Fitting a minibinder to the strands of an AAA family ATPase

A phenylalanine at the tip of a beta strand is the landmark of this site, where a strand, a loop and a helix of the binder all meet it. The target is an AAA family ATPase from the Terrabacteria group, possibly a single domain of it, and the binder has 79 residues. All structures and binding effects here are predictions and may be mistaken.

Target sequence: MSHGESFFRIAESQFRGNGLYFLDEPEAALSPQRQLALLRKICMCVKNGAQFFIVTHSPILLGIPYAQILSFDEDGIHVTEYEDTDSYLVTSLFINRREYILKQILEDEQSYN

Starting binder: METLKERIRRELSAVDPDSLPSGPYPGIQILYREGDDRLTISEALRRLLRFGGKSEEEIEAMMEAIRRLADEDPDVIVA

In silico complex, binder last:
């Protein structure tokens, strides 16, 4: 069992419907399917009164419905939308235009610099 | 009478509660920093408290309270 699966098992066994949870990149070492399962567990717990504070760059976890996404920069903190995050934009672009992106970063060194 | 856990939830949920789809408190707050710089949960929580007007002394007291609750209360997890 991997370290990622250990965290997932902790989530399944210890997250309750009224807990207070502070998670630091819980998606680490999780497959996309495991990240979706974690998302489901979080949503079920919140439905029962739990509160989660999650640091993540995962385009799956950032997509949790009804989540408030707080963007941290040098000057402050502000609410942002999932579709405006770098994680969403970069991942979406790569998935939808994979060959274009690969051409830009691998074959056009002068433009890249 | 507000418990310590309830106070922690309230103090950390001060940023724009009106953006939530239902109730006054967000059940899920995602703490995100753009780019390559990492953000730890400890750093993010400190910045939330500072944004809410807490002094550095109050921030450290709250962080210690969170750590103690995580050690003593199985319904509080820092991971």
């Amino acid at each position: 069992m991997s370290h990622g699966e250990s965290f997932f098992r902790i989530a399944e066994s210890q997250f309750r419907g009224n807990g207070l949870y502070f998670l630091d990149e819980p998606e680490a070492a999780l497959s996309p399917q495991r990240q979706l399962a974690l998302l489901r567990k979080i949503c079920m717990c919140v439905k029962n009164g739990a509160q989660f504070f999650i640091v993540t760059h995962s385009p799956i976890l950032l997509g949790i419905p009804y989540a408030q996404i707080l963007s941290f920069d040098e000057d402050g903190i502000h609410v942002t939308e999932y579709e405006d995050t770098d994680s969403y934009l970069v991942t979406s672009l790569f998935i939808n235009r994979r060959e274009y992106i690969l051409k830009q970063i691998l074959e056009d060194e002068q433009s890249y610099n | 009478m507000e418990t310590l856990k309830e106070r922690i939830r309230r103090e950390l949920s001060a940023v724009d509660p009106d953006s939530l789809p239902s109730g006054p408190y967000p059940g899920i707050q995602i703490l995100y920093r753009e780019g390559d710089d990492r953000l730890t949960i400890s750093e993010a929580l400190r910045r939330l408290l500072r944004f809410g007007g807490k002094s550095e002394e109050e921030i450290e007291a709250m962080m210690e309270a969170i750590r103690r609750l995580a050690d003593e209360d199985p319904d509080v997890i820092v991971a």

That landmark is the target's Phe72. The binder's first strand runs between two target strands, pairing with Phe52 and Ile54 on one side and Gln68, Leu70 and Phe72 on the other. Its second strand pairs with the target's Leu20, Phe22 and Asp24, and three helices add side-chain contacts. Each variant is built on the working design, the best so far, and compared with it.

What happens with D16E/L45Y? Predicted binding is much weaker. The binder's loop residue Asp16 rests on the target's Val79, whereas glutamate only grazes target Gln68. In the second helix, tyrosine meets target Phe22 just as Leu45 does, but the binder's nearby Ile41 loses target Phe53. The larger ring may crowd this hydrophobic patch, though either replacement could be responsible.

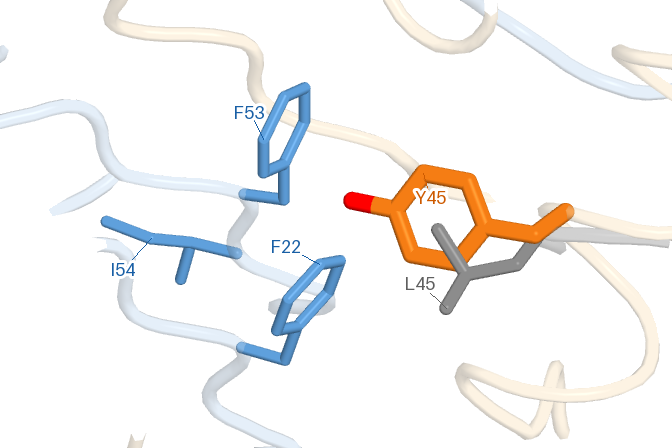
L45Y beside target Phe22, Phe53 and Ile54, with the old side chain gray, the new one orange and target residues blue. Here and below, any dashes link polar atoms that lie close in one sampled model; the discussion ignores those that don't recur across predictions.

How does I41V/L45K/L48M, all in the second helix, fare? It is a poorer predicted binder. Val41 gives up the target's Phe53 and picks up its Leu23, while Met48 trades target Ile77 for Phe53. Lys45 still lies against target Phe22, putting a charge beside an oily surface. That is a plausible cost, but it is not tested alone.

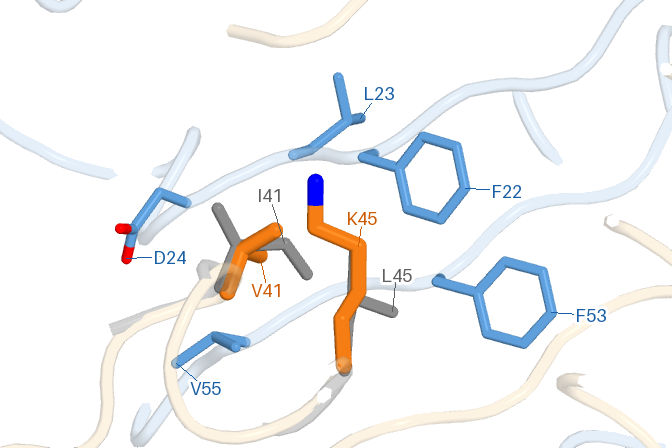
I41V and L45K with target Phe22, Leu23, Asp24, Phe53 and Val55.

What about P26T/L48F/D75N? This variant is predicted to bind far worse. Loop residue Thr26 just brushes the target's Val46, where proline has no steady partner. Phe48 leaves target Phe72 and Ile77 for Leu70, and the binder's Val15 loses its own contact with Leu70, as though displaced. Neutral Asn75 keeps its backbone pairing with target Leu20 but loses the salt bridge to Arg16. The blame cannot be apportioned.

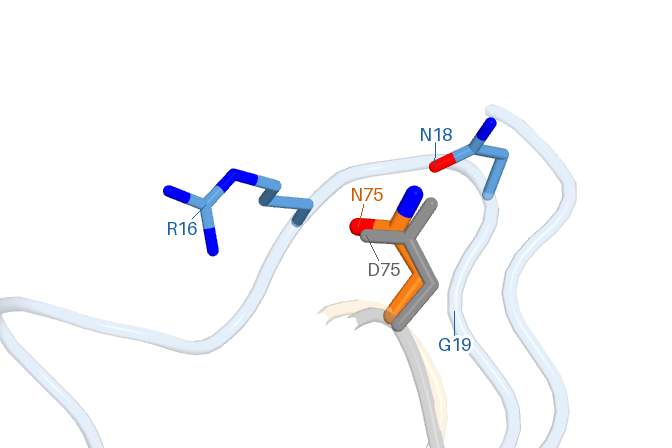
D75N near target Arg16, Asn18 and Gly19.

Where does L31S/I41V/R47V take us? Predicted binding is weaker. Leu31, in the binder's first strand, nestles among the target's Ile54, Val55, Leu70 and Phe72. Serine keeps only Phe72, and its added backbone bond to target Thr56 may be poor payment for the lost hydrophobic packing. Val41 again loses target Phe53, and Val47, although it reaches target Ile77, cannot make arginine's hydrogen bonds to the backbone of Asp73 and Gly76.

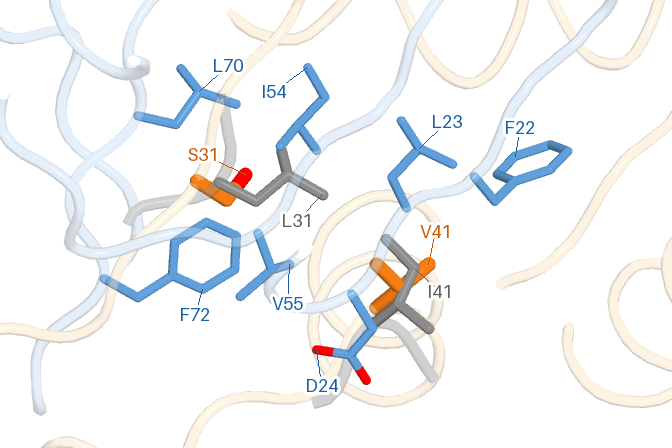
I41V and L31S among target Phe22, Asp24, Ile54, Val55, Leu70 and Phe72.

What does G35K/L45T do? Predicted binding is about the same, and the working design stands. The binder's loop residue Gly35 only skims target His57 and Asp86, and lysine finds no lasting partner. Thr45 retains just a light touch on target Phe22. Apparently position 45 can shrink at little cost, which suggests that any earlier trouble there comes from bulk or charge.

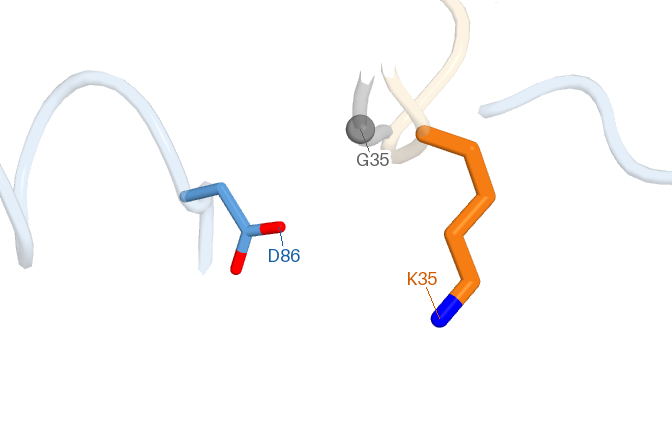
G35K near target Asp86.

And two new rings in the second helix, A44F/R47F? The result is a much poorer predicted binder. Little Ala44 sits directly on the target's Phe72, while phenylalanine reaches to Val55 and Leu70 instead. The binder's Val15 and Leu31 lose contacts with target Leu70 and Ile54, respectively, hinting at crowding. Phe47 stays on target Phe72 but forfeits the hydrogen bonds to the loop beyond it.

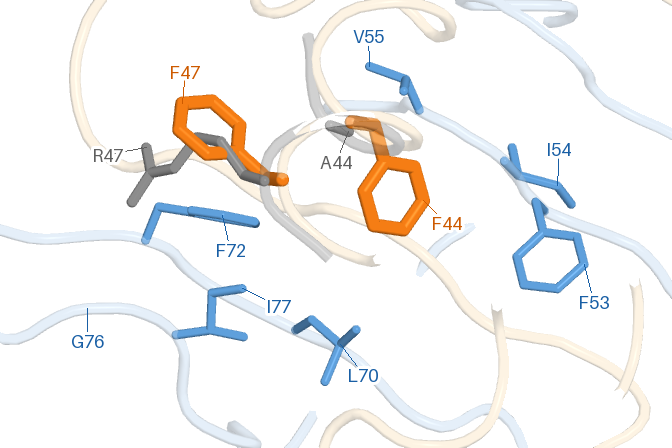
R47F and A44F with target Val55, Leu70, Phe72, Gly76 and Ile77.

How do three isoleucines, L12I/S19I/Q29I, compare? Predicted binding hardly moves. In the first helix, Ile12 covers the target's Phe22 and Phe53 as leucine does. Loop residue 19 shifts from target Val79 to Leu70 and bonds through its backbone to Gln68. In the first strand, Ile29 keeps the backbone pairing and exchanges glutamine's hydrogen bond to target Gln68 for contact with Leu70. Gains and losses may simply cancel.

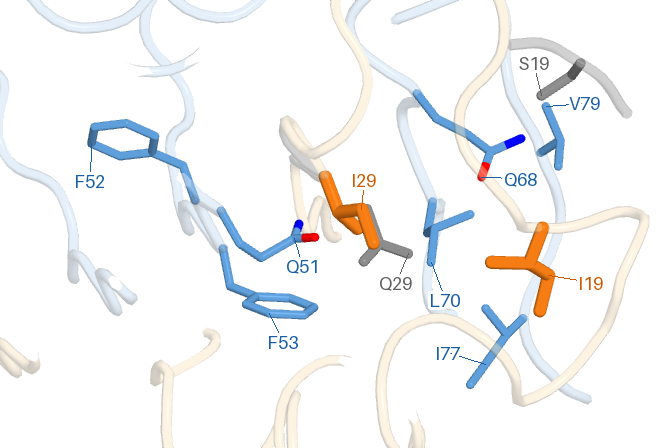
Q29I and S19I with target Phe52, Phe53, Gln68, Leu70 and Val79.

What follows from I30L/Y32N/L45W? Predicted binding is far weaker. Leu30 keeps its strand pairing and adds the target's Ile54 and Ile64. Tyr32 lies against target His57, Leu62 and Thr85 and hydrogen-bonds to the backbone of Asp86 and Ser87. The shorter asparagine retains only Leu62 of these, plus a new bond to Ser71. Trp45 puts another large ring on target Phe22, so lost reach and crowding are both suspects.

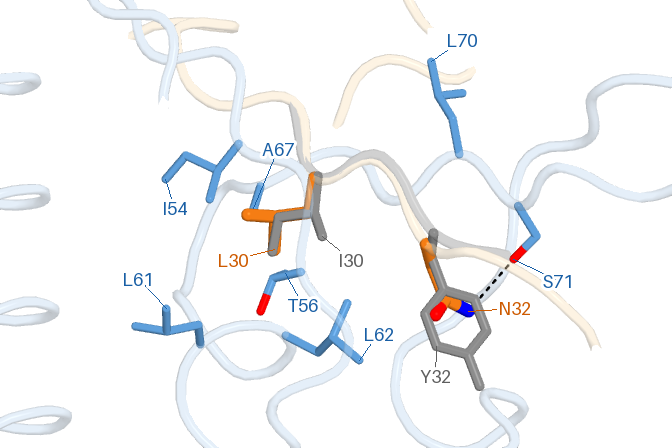
I30L and Y32N with target Ile54, Leu62, Ala67, Leu70 and Ser71.

What do we get from R33K/D75Y/I77V? The variant is predicted to bind about as well as the working design. Lys33 preserves the backbone bond to target His57 and adds contact with Phe72. Tyr75 leans on target Arg16 in place of the salt bridge, so that charge pair seems dispensable. In the second strand, Val77 loses target Gln14 and Phe15 but keeps Tyr21 and the backbone pairing, which may matter more.

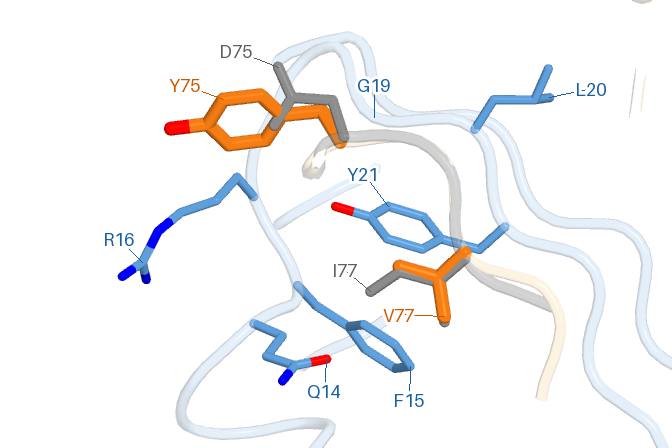
I77V and D75Y with target Gln14, Phe15, Arg16, Leu20 and Tyr21.

What of I28M/V76L, one replacement in each strand? It is predicted to bind worse. Met28 touches the same target residues as isoleucine, namely Ile42, Val46, Ile64 and Ala67, and Leu76 meets target Leu20 and Phe22 more fully than valine. The contacts do not explain the decline. One possibility is that both replacements remove beta-branched side chains, which favor strand geometry.

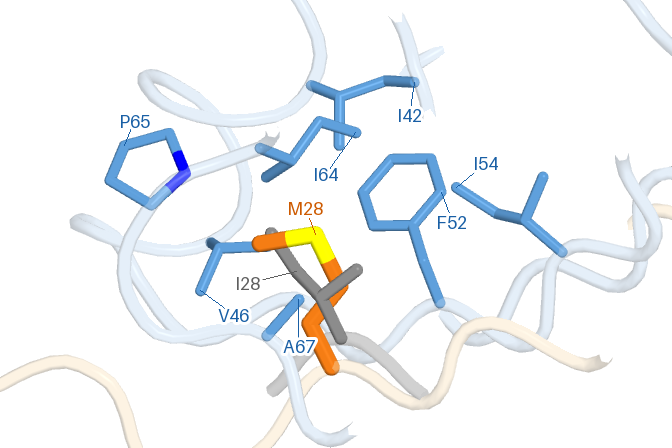
I28M among target Ile42, Val46, Ile64 and Ala67.

How does I28L/Y32H/I77T turn out? Predicted binding weakens. Leu28 swaps the target's Val46 for Phe52 and Ile54. His32 stays on target Leu62 and Thr85 but loses His57 and the bonds to Asp86 and Ser87. Thr77 keeps the same partners as the tolerated valine, so suspicion falls more on positions 28 and 32, although threonine's polarity could contribute.

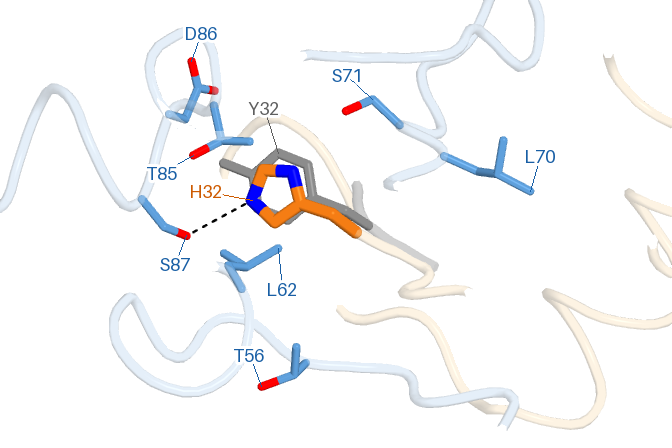
Y32H with target Leu62, Thr85, Asp86 and Ser87.

Where does R9G/L48F leave the binder? It is a poorer predicted binder. From the first helix, Arg9 lies along the target's Leu20 and Gln51 and hydrogen-bonds to Gln51 and the Gly49 backbone. Glycine manages only a backbone bond to Gln51 and tends to loosen helices. Phe48 again moves to target Leu70 while the binder's Val15 loses it, strengthening the suspicion that this ring fits badly.

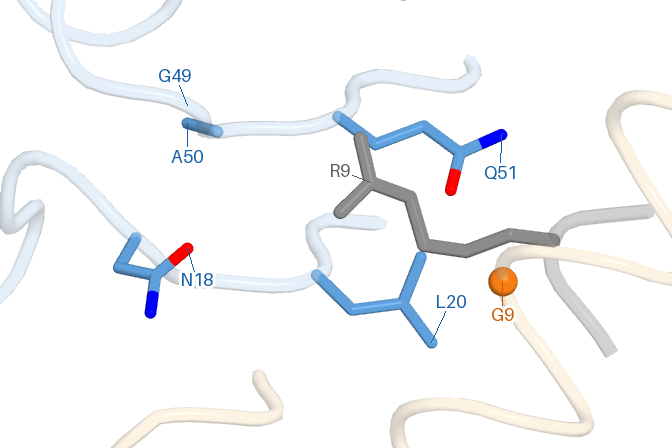
R9G near target Leu20, Gly49 and Gln51.

What happens with D16V/L20F/Q29H? Predicted binding is stronger, and this variant becomes the working design. His29 keeps the strand pairing, the contact with target Phe53 and the hydrogen bond to Gln68, and adds a bond to Gln51. Its flat, polar ring plausibly suits this mixture of partners. In the binder's loop, Val16 leaves target Val79, Phe20 settles on Gln68 where leucine only grazes it, and Pro17 now meets Gln68 and Leu70. The three replacements share the credit.

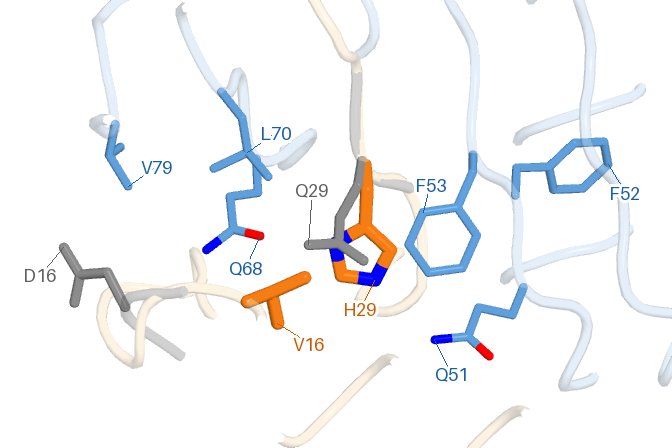
Q29H and D16V with target Gln51, Phe53, Gln68, Leu70 and Val79.

On this new background, what does Y32L/I41A do? It is predicted to bind worse. Leu32 touches the target's Leu62, Ile69 and Ser71 but has no hydroxyl to offer Asp86 and Ser87. Ala41 keeps its hold on target Asp24 while withdrawing from Phe22, Phe53 and Val55. Both replacements shorten a well-connected side chain, and either could account for the loss.

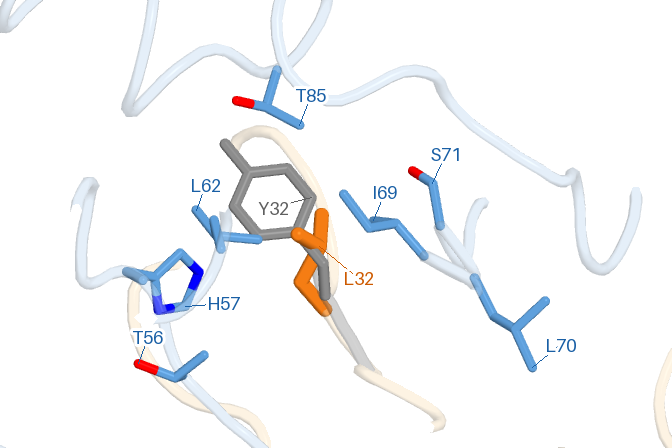
Y32L with target His57, Leu62, Ile69, Ser71 and Thr85.

And G23D/R33P? This is a better predicted binder, and both replacements are carried forward. Loop residue Asp23 rests against the target's Tyr66, which glycine scarcely reaches. At the end of the first strand, Pro33 keeps the backbone bond to target His57 and adds side-chain contact with Val55 and His57. Proline often disrupts strands, but here it may steady the exit into the loop. Neither replacement is tested separately.

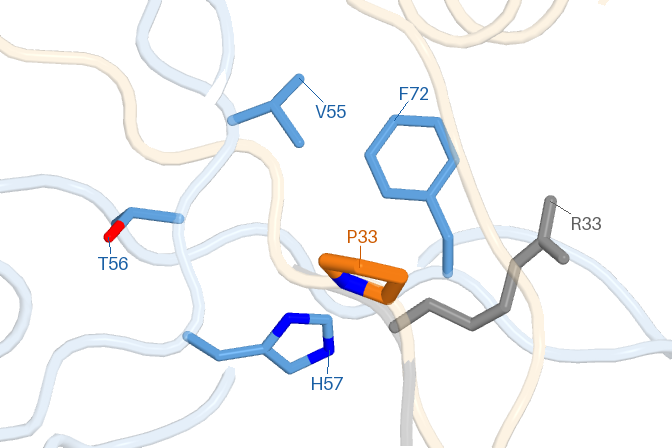
R33P with target Val55, Thr56, His57 and Phe72.

How does K5R/L31T/E34D compare? Predicted binding is weaker. In the first helix, Arg5 keeps lysine's bond to the target's Asn18 backbone and shifts from Gly19 to Leu20. Thr31, like serine earlier, loses side-chain contact with target Ile54, Val55 and Leu70. Loop residue Glu34 hydrogen-bonds to target Ser71 and His78 in the working design, whereas aspartate loses both and lies near the similarly charged Asp86.

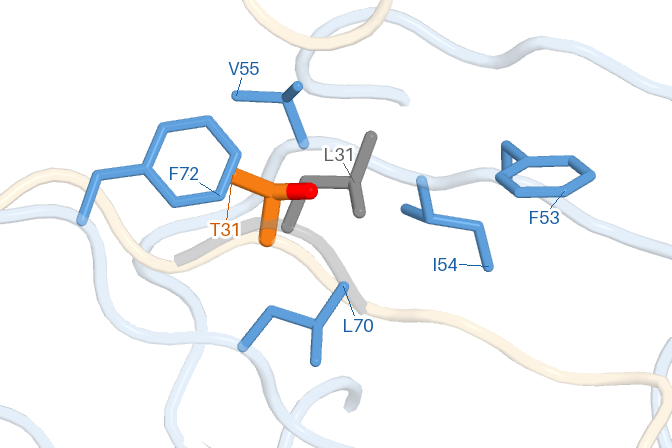
L31T among target Ile54, Val55, Leu70 and Phe72.

What comes of P17N/E34D/A79G? Predicted binding is essentially unchanged, so the working design stays. Asn17 lets go of the target's Gln68 and Leu70, but the binder's Phe20 takes up both. Asp34 this time keeps target Ser71, though it sits near Asp73 and Asp86. Gly79 loses target Phe7 while preserving the strand pairing. Since E34D is tolerated here, L31T looks the likelier cause of the previous decline.

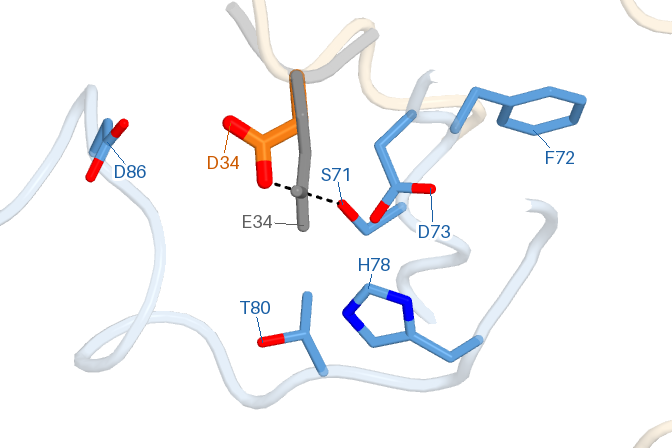
E34D with target Ser71, Asp73, His78 and Asp86.

The best design overall carries D16V/L20F/G23D/Q29H/R33P. It is predicted to bind much better than the starting design, and its interface is modelled with confidence.

Final binder: METLKERIRRELSAVVPDSFPSDPYPGIHILYPEGDDRLTISEALRRLLRFGGKSEEEIEAMMEAIRRLADEDPDVIVA

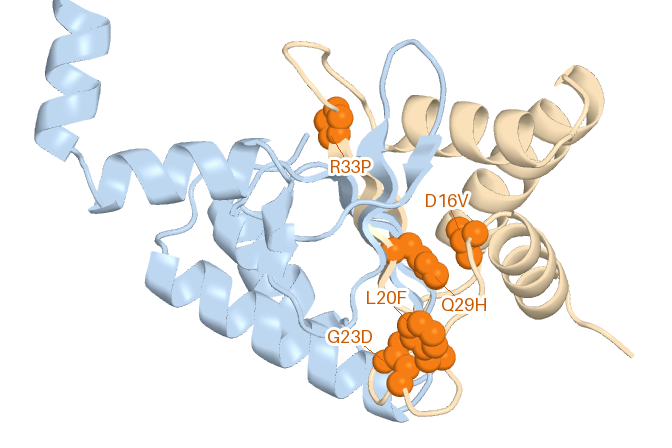
The whole final complex, with the target pale blue, the binder pale orange and side chains that differ from the start as orange spheres.

So what does this target want? The predictions favor backbone pairing along both binder strands, supported by closely fitted side chains, though every lesson comes from grouped replacements. In the first strand, they favor isoleucine at 28 for the pocket around target Ile42 and Val46, a hydrophobic residue at 30, leucine at 31 beside target Phe72, and tyrosine at 32 reaching target Asp86 and Ser87. His29, linking the target's Gln51 and Gln68, and Pro33, against its Val55 and His57, accompany the predicted gains, as do the loop replacements near its Gln68 and Tyr66.

In the helices, the predictions favor a small residue at 44, aliphatic side chains at 41 and 48, and arginines at 9 and 47 that reach the target's backbone. Binder positions 12, 17, 34, 35, 75, 77 and 79 appear more forgiving. The predictions argue against large rings at 44, 45, 47 or 48, small polar residues at 31, and shortening the binder's Tyr32 or Ile41.